A phenylalanine on a helix near the end of the target's chain stands out in this site, because both a helix and a strand of the binder lean on it. The target is creatinine amidohydrolase from Bacteroidaceae, and the binder is a 63-residue minibinder.

Target sequence: MVLPYITAGSQNPGQRGLDFCIHYRYETQKAILSDIVASLYAQGYRKMVIINGHGGNTFKSMIRDLSLDYPDFLIASSEWFAFVPAKEYFDEPGDHADELETSVMMHYHPELVNLDEAGNGDYKKFTSQMLNEKVAWIPRNWQKVSQDTGIGNPKKASARKGKKYAEAVVAKYALLFEELVHKELY

Starting binder: MRKYEIVVIDYDDNGEVEEEVFEFDDDDDNLYEEMKEVIDAFLSILLRSFGSSSYLIIVLEKD

A model of the two together, with the target as the first chain:
């Protein structure tokens, strides 16, 4: 069973200036997920997977809390872009996130990719070198660090590479769902 | 053995809900290939909302 996709997630603060970019607060997101889980549990469902499309969303803390209330409900989360090694499919490891996302978009929705208006994926770095080395994390203000629409356009992106990557992602999800249906966790 | 449904919900150009239902039998010889086709379809739907904070929920089993 697949539920309707859910648009109630987090946006980076700098992206809220983009048309129709809606940010939901963490407490709202948690309340929505909690109500979904409560409804599914009451209906007799006991296994679900969250397929996350946006790196700003975080579900692990919510799932840990929900697991206290629903210890017999398997709730997993996955980011589609995170578990297939990008270096096996794309040419520039330093730029592979922009190449990856653009290539997959070119495969599924080429009409949403504007190569002429997109930037080259360059980002203005923090003045703090330790923030750039990820000694600590802060959210980026994308209005100050990027001029593109959040769809990268590295010169190396292609629909063919996007298709091959997407096929690898799809194959792993098919195996995951089969395992979760047929197998005990331990 | 169980039968599974995957319901893919999408929005047309007018914002109206469109629904497509896929049924599976878990002992079907083609289950893996059929499941891959459906997963490809909902990944496409998820990516249509690029730049938003979208996610999908896949429900696998009912007790």
């Amino acid at each position: 069973m697949v539920l309707p996709y859910i648009t109630a997630g987090s946006q980076n603060p700098g992206q809220r200036g983009l048309d129709f970019c809606i940010h939901y607060r963490y407490e709202t997101q948690k309340a929505i997920l909690s109500d979904i889980v409560a409804s599914l549990y009451a209906q007799g469902y006991r296994k679900m997977v969250i397929i996350n499309g946006h790196g700003g969303n975080t579900f692990k803390s919510m799932i840990r809390d929900l697991s206290l209330d629903y210890p017999d409900f398997l709730i997993a989360s996955s980011e589609w872009f995170a578990f297939v090694p990008a270096k096996e499919y794309f040419d520039e490891p330093g730029d592979h996130a922009d190449e990856l996302e653009t290539s997959v978009m070119m495969h599924y929705h080429p009409e949403l990719v504007n190569l002429d208006e997109a930037g080259n994926g360059d980002y203005k770095k923090f003045t703090s070198q330790m923030l750039n080395e990820k000694v600590a994390w802060i959210p980026r203000n994308w209005q100050k660090v990027s001029q593109d629409t959040g769809i990268g356009n590295p010169k190396k992106a292609s629909a063919r590479k996007g298709k091959k990557y997407a096929e690898a992602v799809v194959a792993k999800y098919a195996l995951l769902f089969e395992e979760l249906v047929h197998k005990e966790l331990y | 053995m169980r039968k599974y449904e995957i319901v893919v919900i999408d929005y047309d150009d007018n914002g109206e809900v469109e629904e497509e239902v896929f049924e599976f039998d878990d002992d079907d010889d083609n289950l893996y290939e059929e499941m891959k086709e459906v997963i490809d379809a909902f990944l496409s739907i998820l990516l249509r909302s690029f730049g938003s904070s979208s996610y999908l929920i896949i429900v696998l089993e009912k007790d």

That phenylalanine is Phe177. Beside it, the binder's third strand pairs with target Lys47, Val49 and Ile51, while the binder's helix extends to target Trp80 and Tyr108. All structures and outcomes here are computed, with nothing measured in a laboratory. Each candidate makes swaps in the working design, the best binder so far, and is compared with it.

Q: What happens when Leu60 goes to Ile and Glu61 to Lys, both in the third strand?

A: The calculation sees little difference. Ile60 keeps its backbone hydrogen bond but trades the side chains of target Lys47 and Phe177 for Val181. Lys61 gives up a salt bridge to target Lys47 and lies against Tyr45. The starting binder remains the working design.

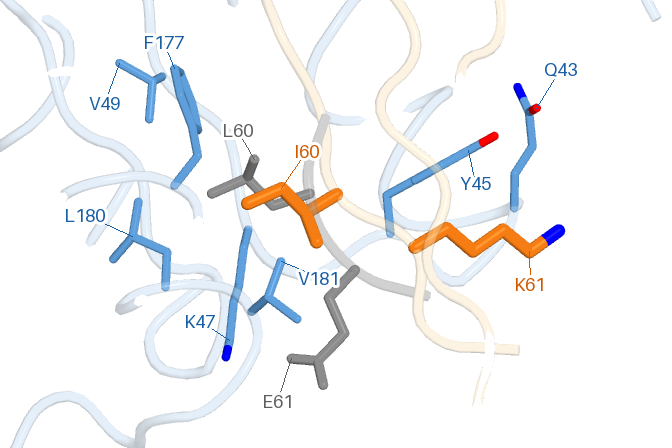
Leu60 to Ile and Glu61 to Lys, old side chains gray and new ones orange, with target Tyr45, Lys47 and Phe177 in blue. Only one of the repeated predictions is pictured each time, with dashes for its possible hydrogen bonds; a bond that most other predictions lack is treated as absent in the text.

Q: How about Ser53 to Gly in a loop, with Ile57 to Phe in the third strand?

A: This candidate is neither favored nor disfavored. The binder shifts, and Phe57 reaches target Leu33 and Ile50 while leaving Leu3 and Ile6. Gly53 loses a hydrogen bond to target Asn57, so gains and losses may cancel.

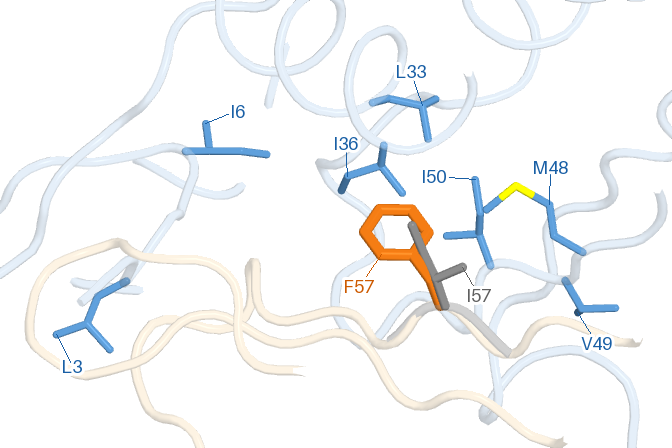
Ile57 to Phe among target Leu33, Ile36, Met48 and Ile50.

Q: What comes of Val7 to Ile in the first strand and Val59 to Ala in the third?

A: The result is level. Position 7 only grazes the target either way. Ala59 loses target Met1 and Leu3 but still meets Leu40 and Tyr45, suggesting that a methyl group suffices here.

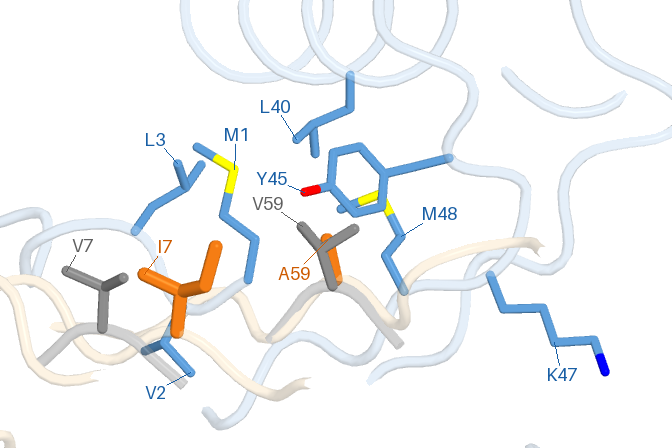
Val59 to Ala and Val7 to Ile near target Leu40 and Tyr45.

Q: How do Ile58 to Val and Leu60 to Ile fare?

A: They tie with the working design. Both preserve the strand pairing, and Val58 still touches target Ile51 and Phe177, although Ile60 leaves that ring. This face of the strand seems to tolerate modest exchanges among aliphatic side chains.

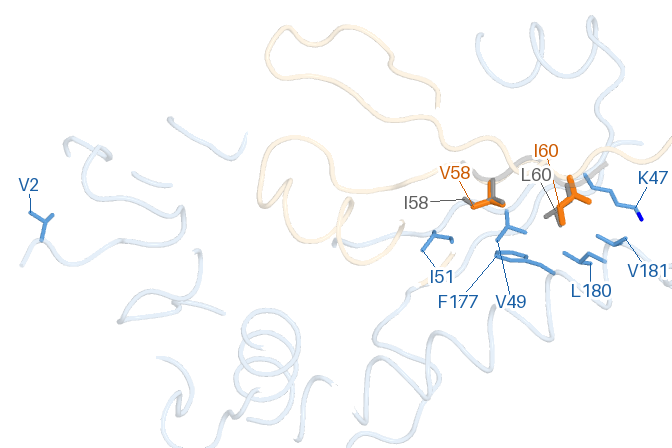
Ile58 to Val and Leu60 to Ile with target Ile51, Phe177 and Val181.

Q: What if Glu5 goes to Tyr in the first strand and Leu56 to Phe in the third?

A: The calculation is indifferent. The new tyrosine finds no lasting partner. Phe56 loses contact with target Tyr5 but keeps the backbone bond to target Ile51, which may matter more than its side chain.

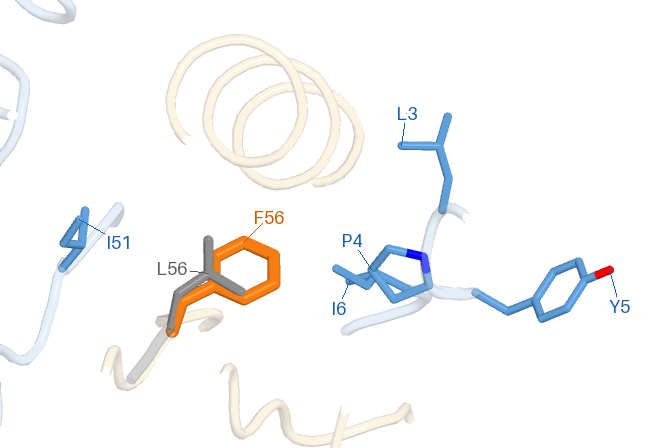
Leu56 to Phe beside target Tyr5 and Ile51.

Q: What follows from Leu43 to Phe in the helix and Phe50 to Val in the loop after it?

A: The outcome hardly moves. Phe43 stays against target Trp80 and Tyr108 and adds Ala166 and Val169, while Val50 still meets target Met105. The added contacts bring the pair no evident benefit.

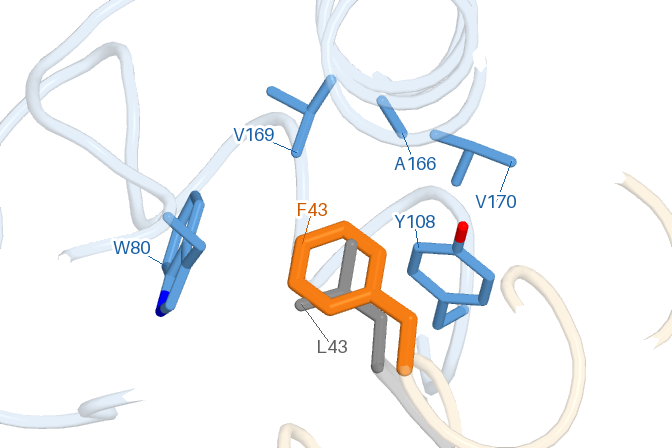
Leu43 to Phe with target Trp80, Tyr108, Ala166 and Val169.

Q: How does Ile57 to Phe combine with Glu61 to Lys?

A: It is a draw. Phe57 again sits among hydrophobic target residues, including Leu33 and Ile50. Lys61 forfeits the salt bridge to target Lys47 and a backbone bond to Arg46, possibly offsetting any gain.

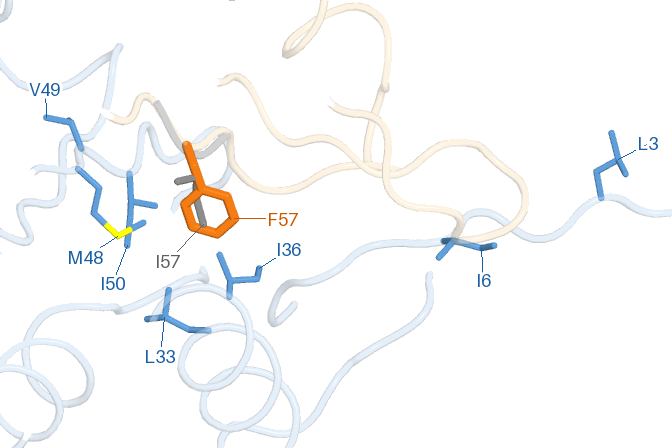
Ile57 to Phe near target Leu3, Ile6, Leu33 and Ile50.

Q: What about two loop swaps, Ser54 to Glu and Asp63 to Glu?

A: The calculation has no preference. Glu54 keeps its backbone bond to target Gly53 and adds contact with His54, while Glu63 lets go of target Gly44. No swap has yet been carried forward.

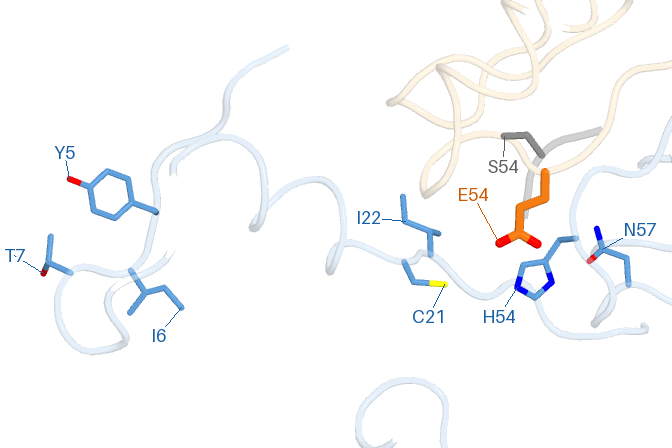
Ser54 to Glu beside target His54 and Asn57.

Q: What do Asp13 to Lys, in a loop, and Glu61 to Lys do together?

A: The calculation favors them, and both enter the working design. Lys61 rests on target Tyr45, and position 13 has no stable contact before or after. Elsewhere, binder Tyr11 gains target Ile36, and binder Tyr32 hydrogen-bonds to the backbone of target Ala171. Lys61 also appeared in level candidates, so Lys13 or the overall charge may contribute, but the contacts do not settle it.

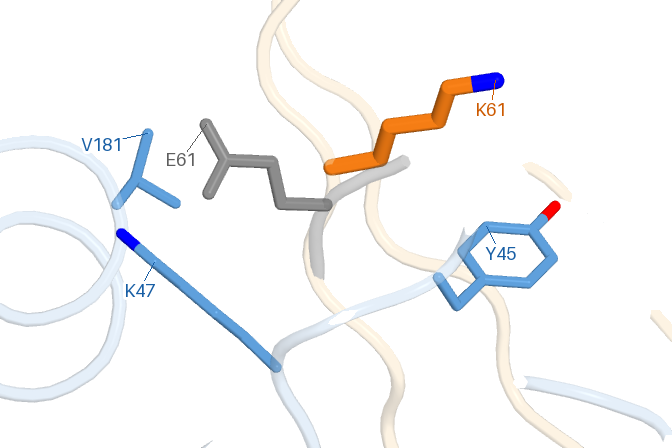
Glu61 to Lys with target Tyr45, Lys47 and Val181.

Q: What happens with Leu56 to Arg and Leu60 to Tyr?

A: The pair is disfavored and set aside. Both keep their backbone bonds, but Tyr60 exchanges target Val181 for Lys47, and binder Glu5 and Tyr32 lose hydrogen bonds. A large polar ring may suit this hydrophobic spot poorly, though the arginine could also be responsible.

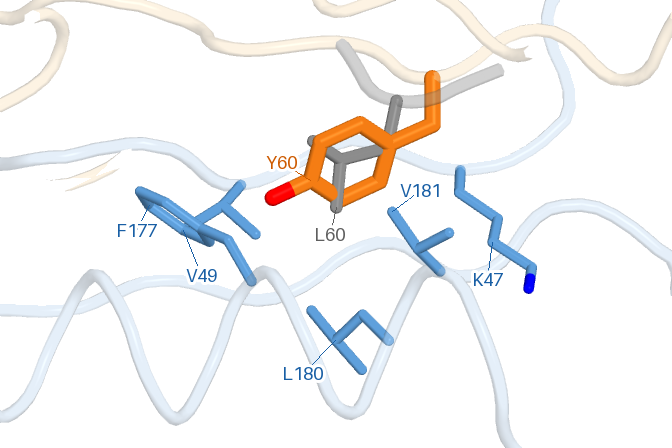
Leu60 to Tyr among target Lys47, Phe177, Leu180 and Val181.

Q: How about Asp26 to Ala, Ile39 to Val, Ile58 to Val and Val59 to Ala?

A: This candidate is favored by the calculation and becomes the working design. Ala26, in the second strand, drops a hydrogen bond to target His182. Val39, in the helix, releases target Ala174, and Val58 releases target Ile51, yet both keep Phe177. Ala59 retains its neighbors. Binder Leu31 now reaches target Glu178 and His182, so smaller side chains may let the helix settle differently, although no single swap can be credited.

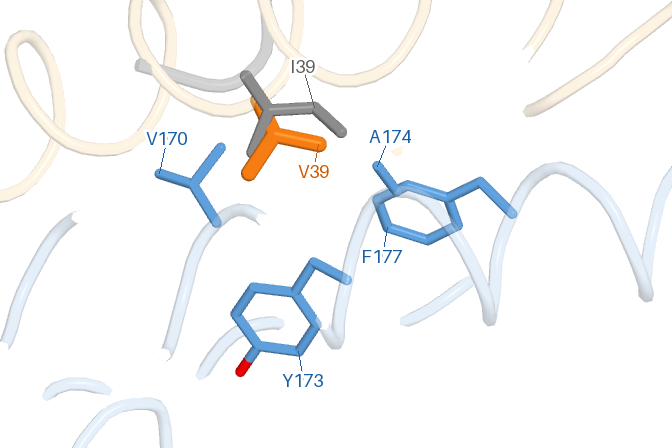
Ile39 to Val with target Val170, Tyr173, Ala174 and Phe177.

Q: What comes of Glu5 to Asp, Lys36 to Pro, Val39 to Leu and Leu60 to Phe?

A: The calculation strongly disfavors the set. The binder moves, Asp5 loses the hydrogen bond to target Tyr45, and Pro36 only brushes target Val170. Leu39 and Phe60 both still meet target Phe177. Proline lacks the backbone NH that a helix uses and may distort it, but added bulk at 39 or 60 is another suspect.

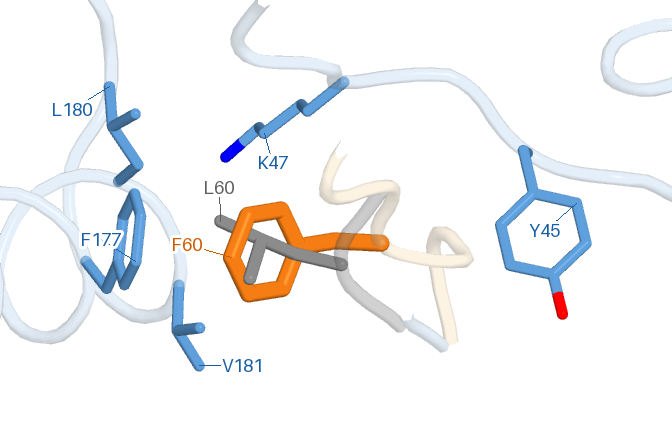
Leu60 to Phe near target Lys47, Phe177 and Val181.

Q: What if Tyr4 goes to Trp in the first strand and Leu60 to Ala?

A: This candidate is heavily disfavored. Trp4 touches target Val181 as the tyrosine did. Ala60 maintains strand pairing but loses target Phe177, Leu180 and Val181, making an uncovered hydrophobic patch the likelier cause.

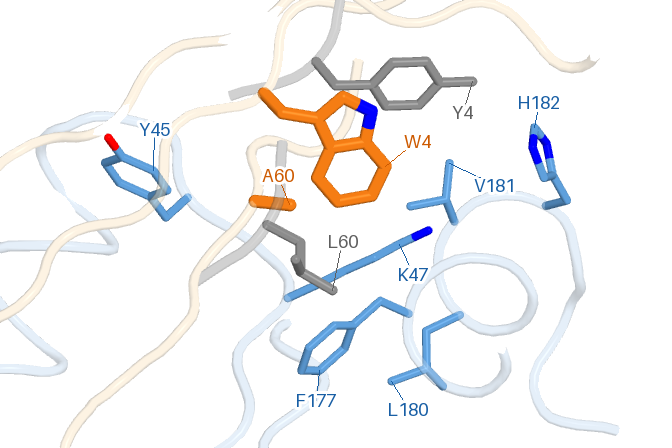
Leu60 to Ala and Tyr4 to Trp with target Phe177, Leu180 and Val181.

Q: How do the helix swaps Asp28 to Glu and Arg48 to Gln fare?

A: They make no real difference and are not kept. Position 28 goes from marginal contact to none that persists. Gln48 lies against target His109 as the arginine did, suggesting that this contact needs no positive charge.

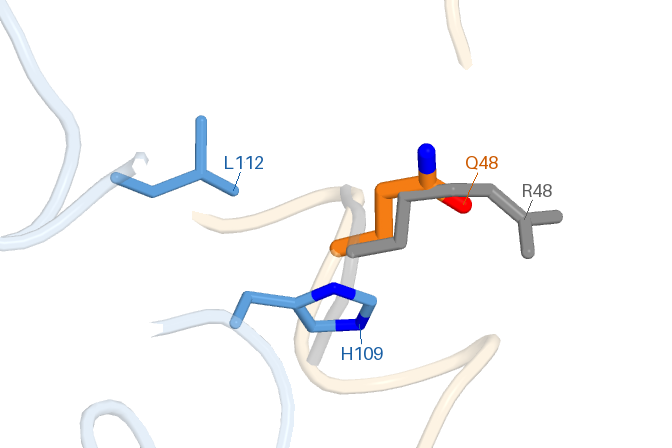
Arg48 to Gln beside target His109 and Leu112.

Q: What about Glu16 to Lys in the second strand, with Leu56 to Ile?

A: The calculation puts this level with the working design, which stays. Ile56 adds side-chain contact with target Ile51, but binder Glu5 loses its hydrogen bond to target Tyr45. Position 16 is peripheral with either charge.

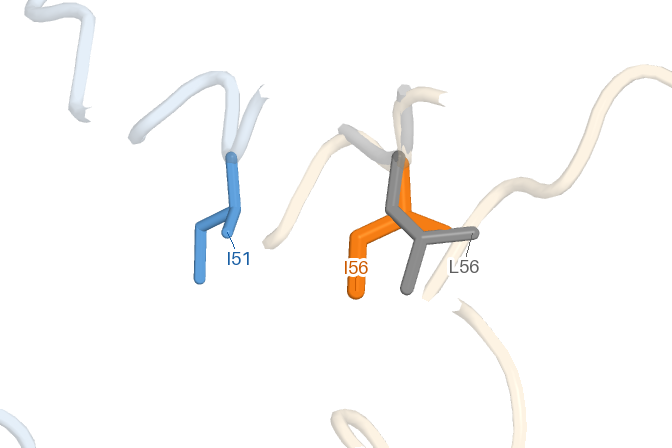
Leu56 to Ile next to target Ile51.

Q: What follows from Met35 to Ile in the helix and Ile57 to Phe?

A: The pair is favored, and both swaps are carried forward. Ile35 keeps target Ala174 and Phe177 and trades Val181 for Glu178. Phe57 adds target Ile32 and Ile50 to Leu33, Ile36 and Met48, plausibly filling that hydrophobic pocket more fully. Earlier candidates with Phe57 were level, so the gain may depend on Ile35 or on the swaps adopted since.

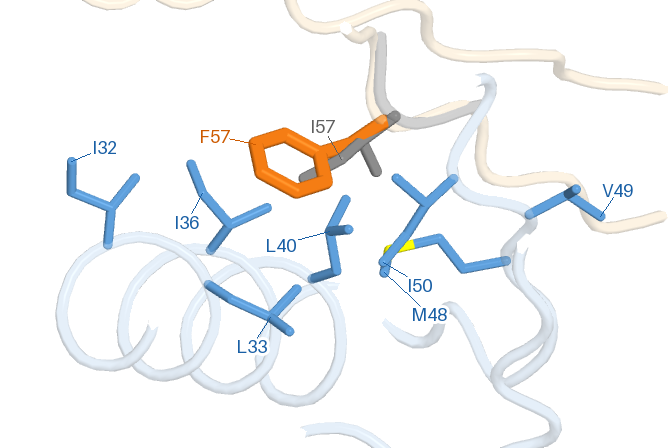
Ile57 to Phe among target Ile32, Leu33, Ile36, Met48 and Ile50.

Q: What happens with Leu31 to Asp in the helix and Tyr55 to Glu in the third strand?

A: The calculation disfavors them by a wide margin. Asp31 hydrogen-bonds to target His182 but brings its negative charge close to target Glu178. Glu55 sets a carboxylate against hydrophobic target Ile50 and Phe59. Repulsion and the cost of shielding a charge from water may both contribute.

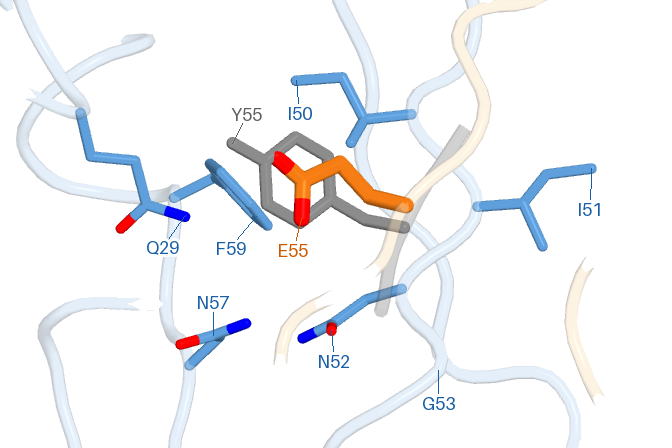
Tyr55 to Glu with target Ile50, Asn57 and Phe59.

The best design overall carries Asp13 to Lys, Asp26 to Ala, Met35 to Ile, Ile39 to Val, Ile57 to Phe, Ile58 to Val, Val59 to Ala and Glu61 to Lys. It is strongly favored over the start, and its interface is predicted with confidence.

Final binder: MRKYEIVVIDYDKNGEVEEEVFEFDADDDNLYEEIKEVVDAFLSILLRSFGSSSYLFVALKKD

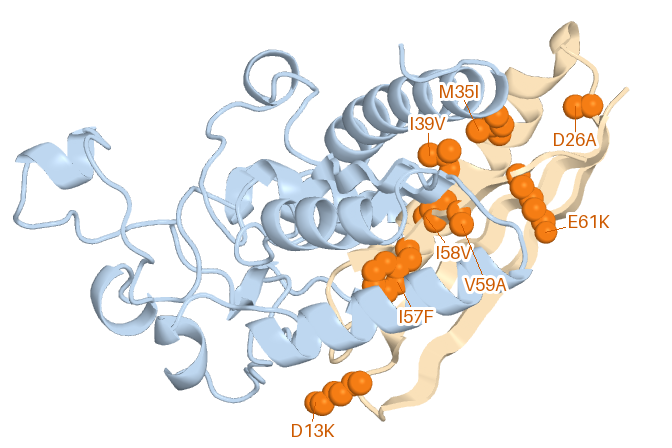
The final complex, with the target pale blue, the binder pale orange and side chains that differ from the start as orange spheres.

Against this target, the predictions favor a strand whose backbone pairs with target Ile51, Val49 and Lys47 through binder positions 56, 58 and 60. In the preferred combination, that strand has aromatic rings at 55 and 57, small side chains at 58 and 59, and leucine at 60, where isoleucine also appears tolerated. The helix covers target Phe177 with compact Ile35 and Val39 and aromatic Phe42. Further along, binder Leu43 and Leu47 lie against target Trp80 and Tyr108, while polar Asp40 and Ser44 hydrogen-bond to target Tyr108 and His109.

The predictions disfavor candidates with alanine or an aromatic ring at binder position 60, proline within the helix, or acidic side chains at 31 and 55. Each of these came with other swaps, so the individual cautions are inferences.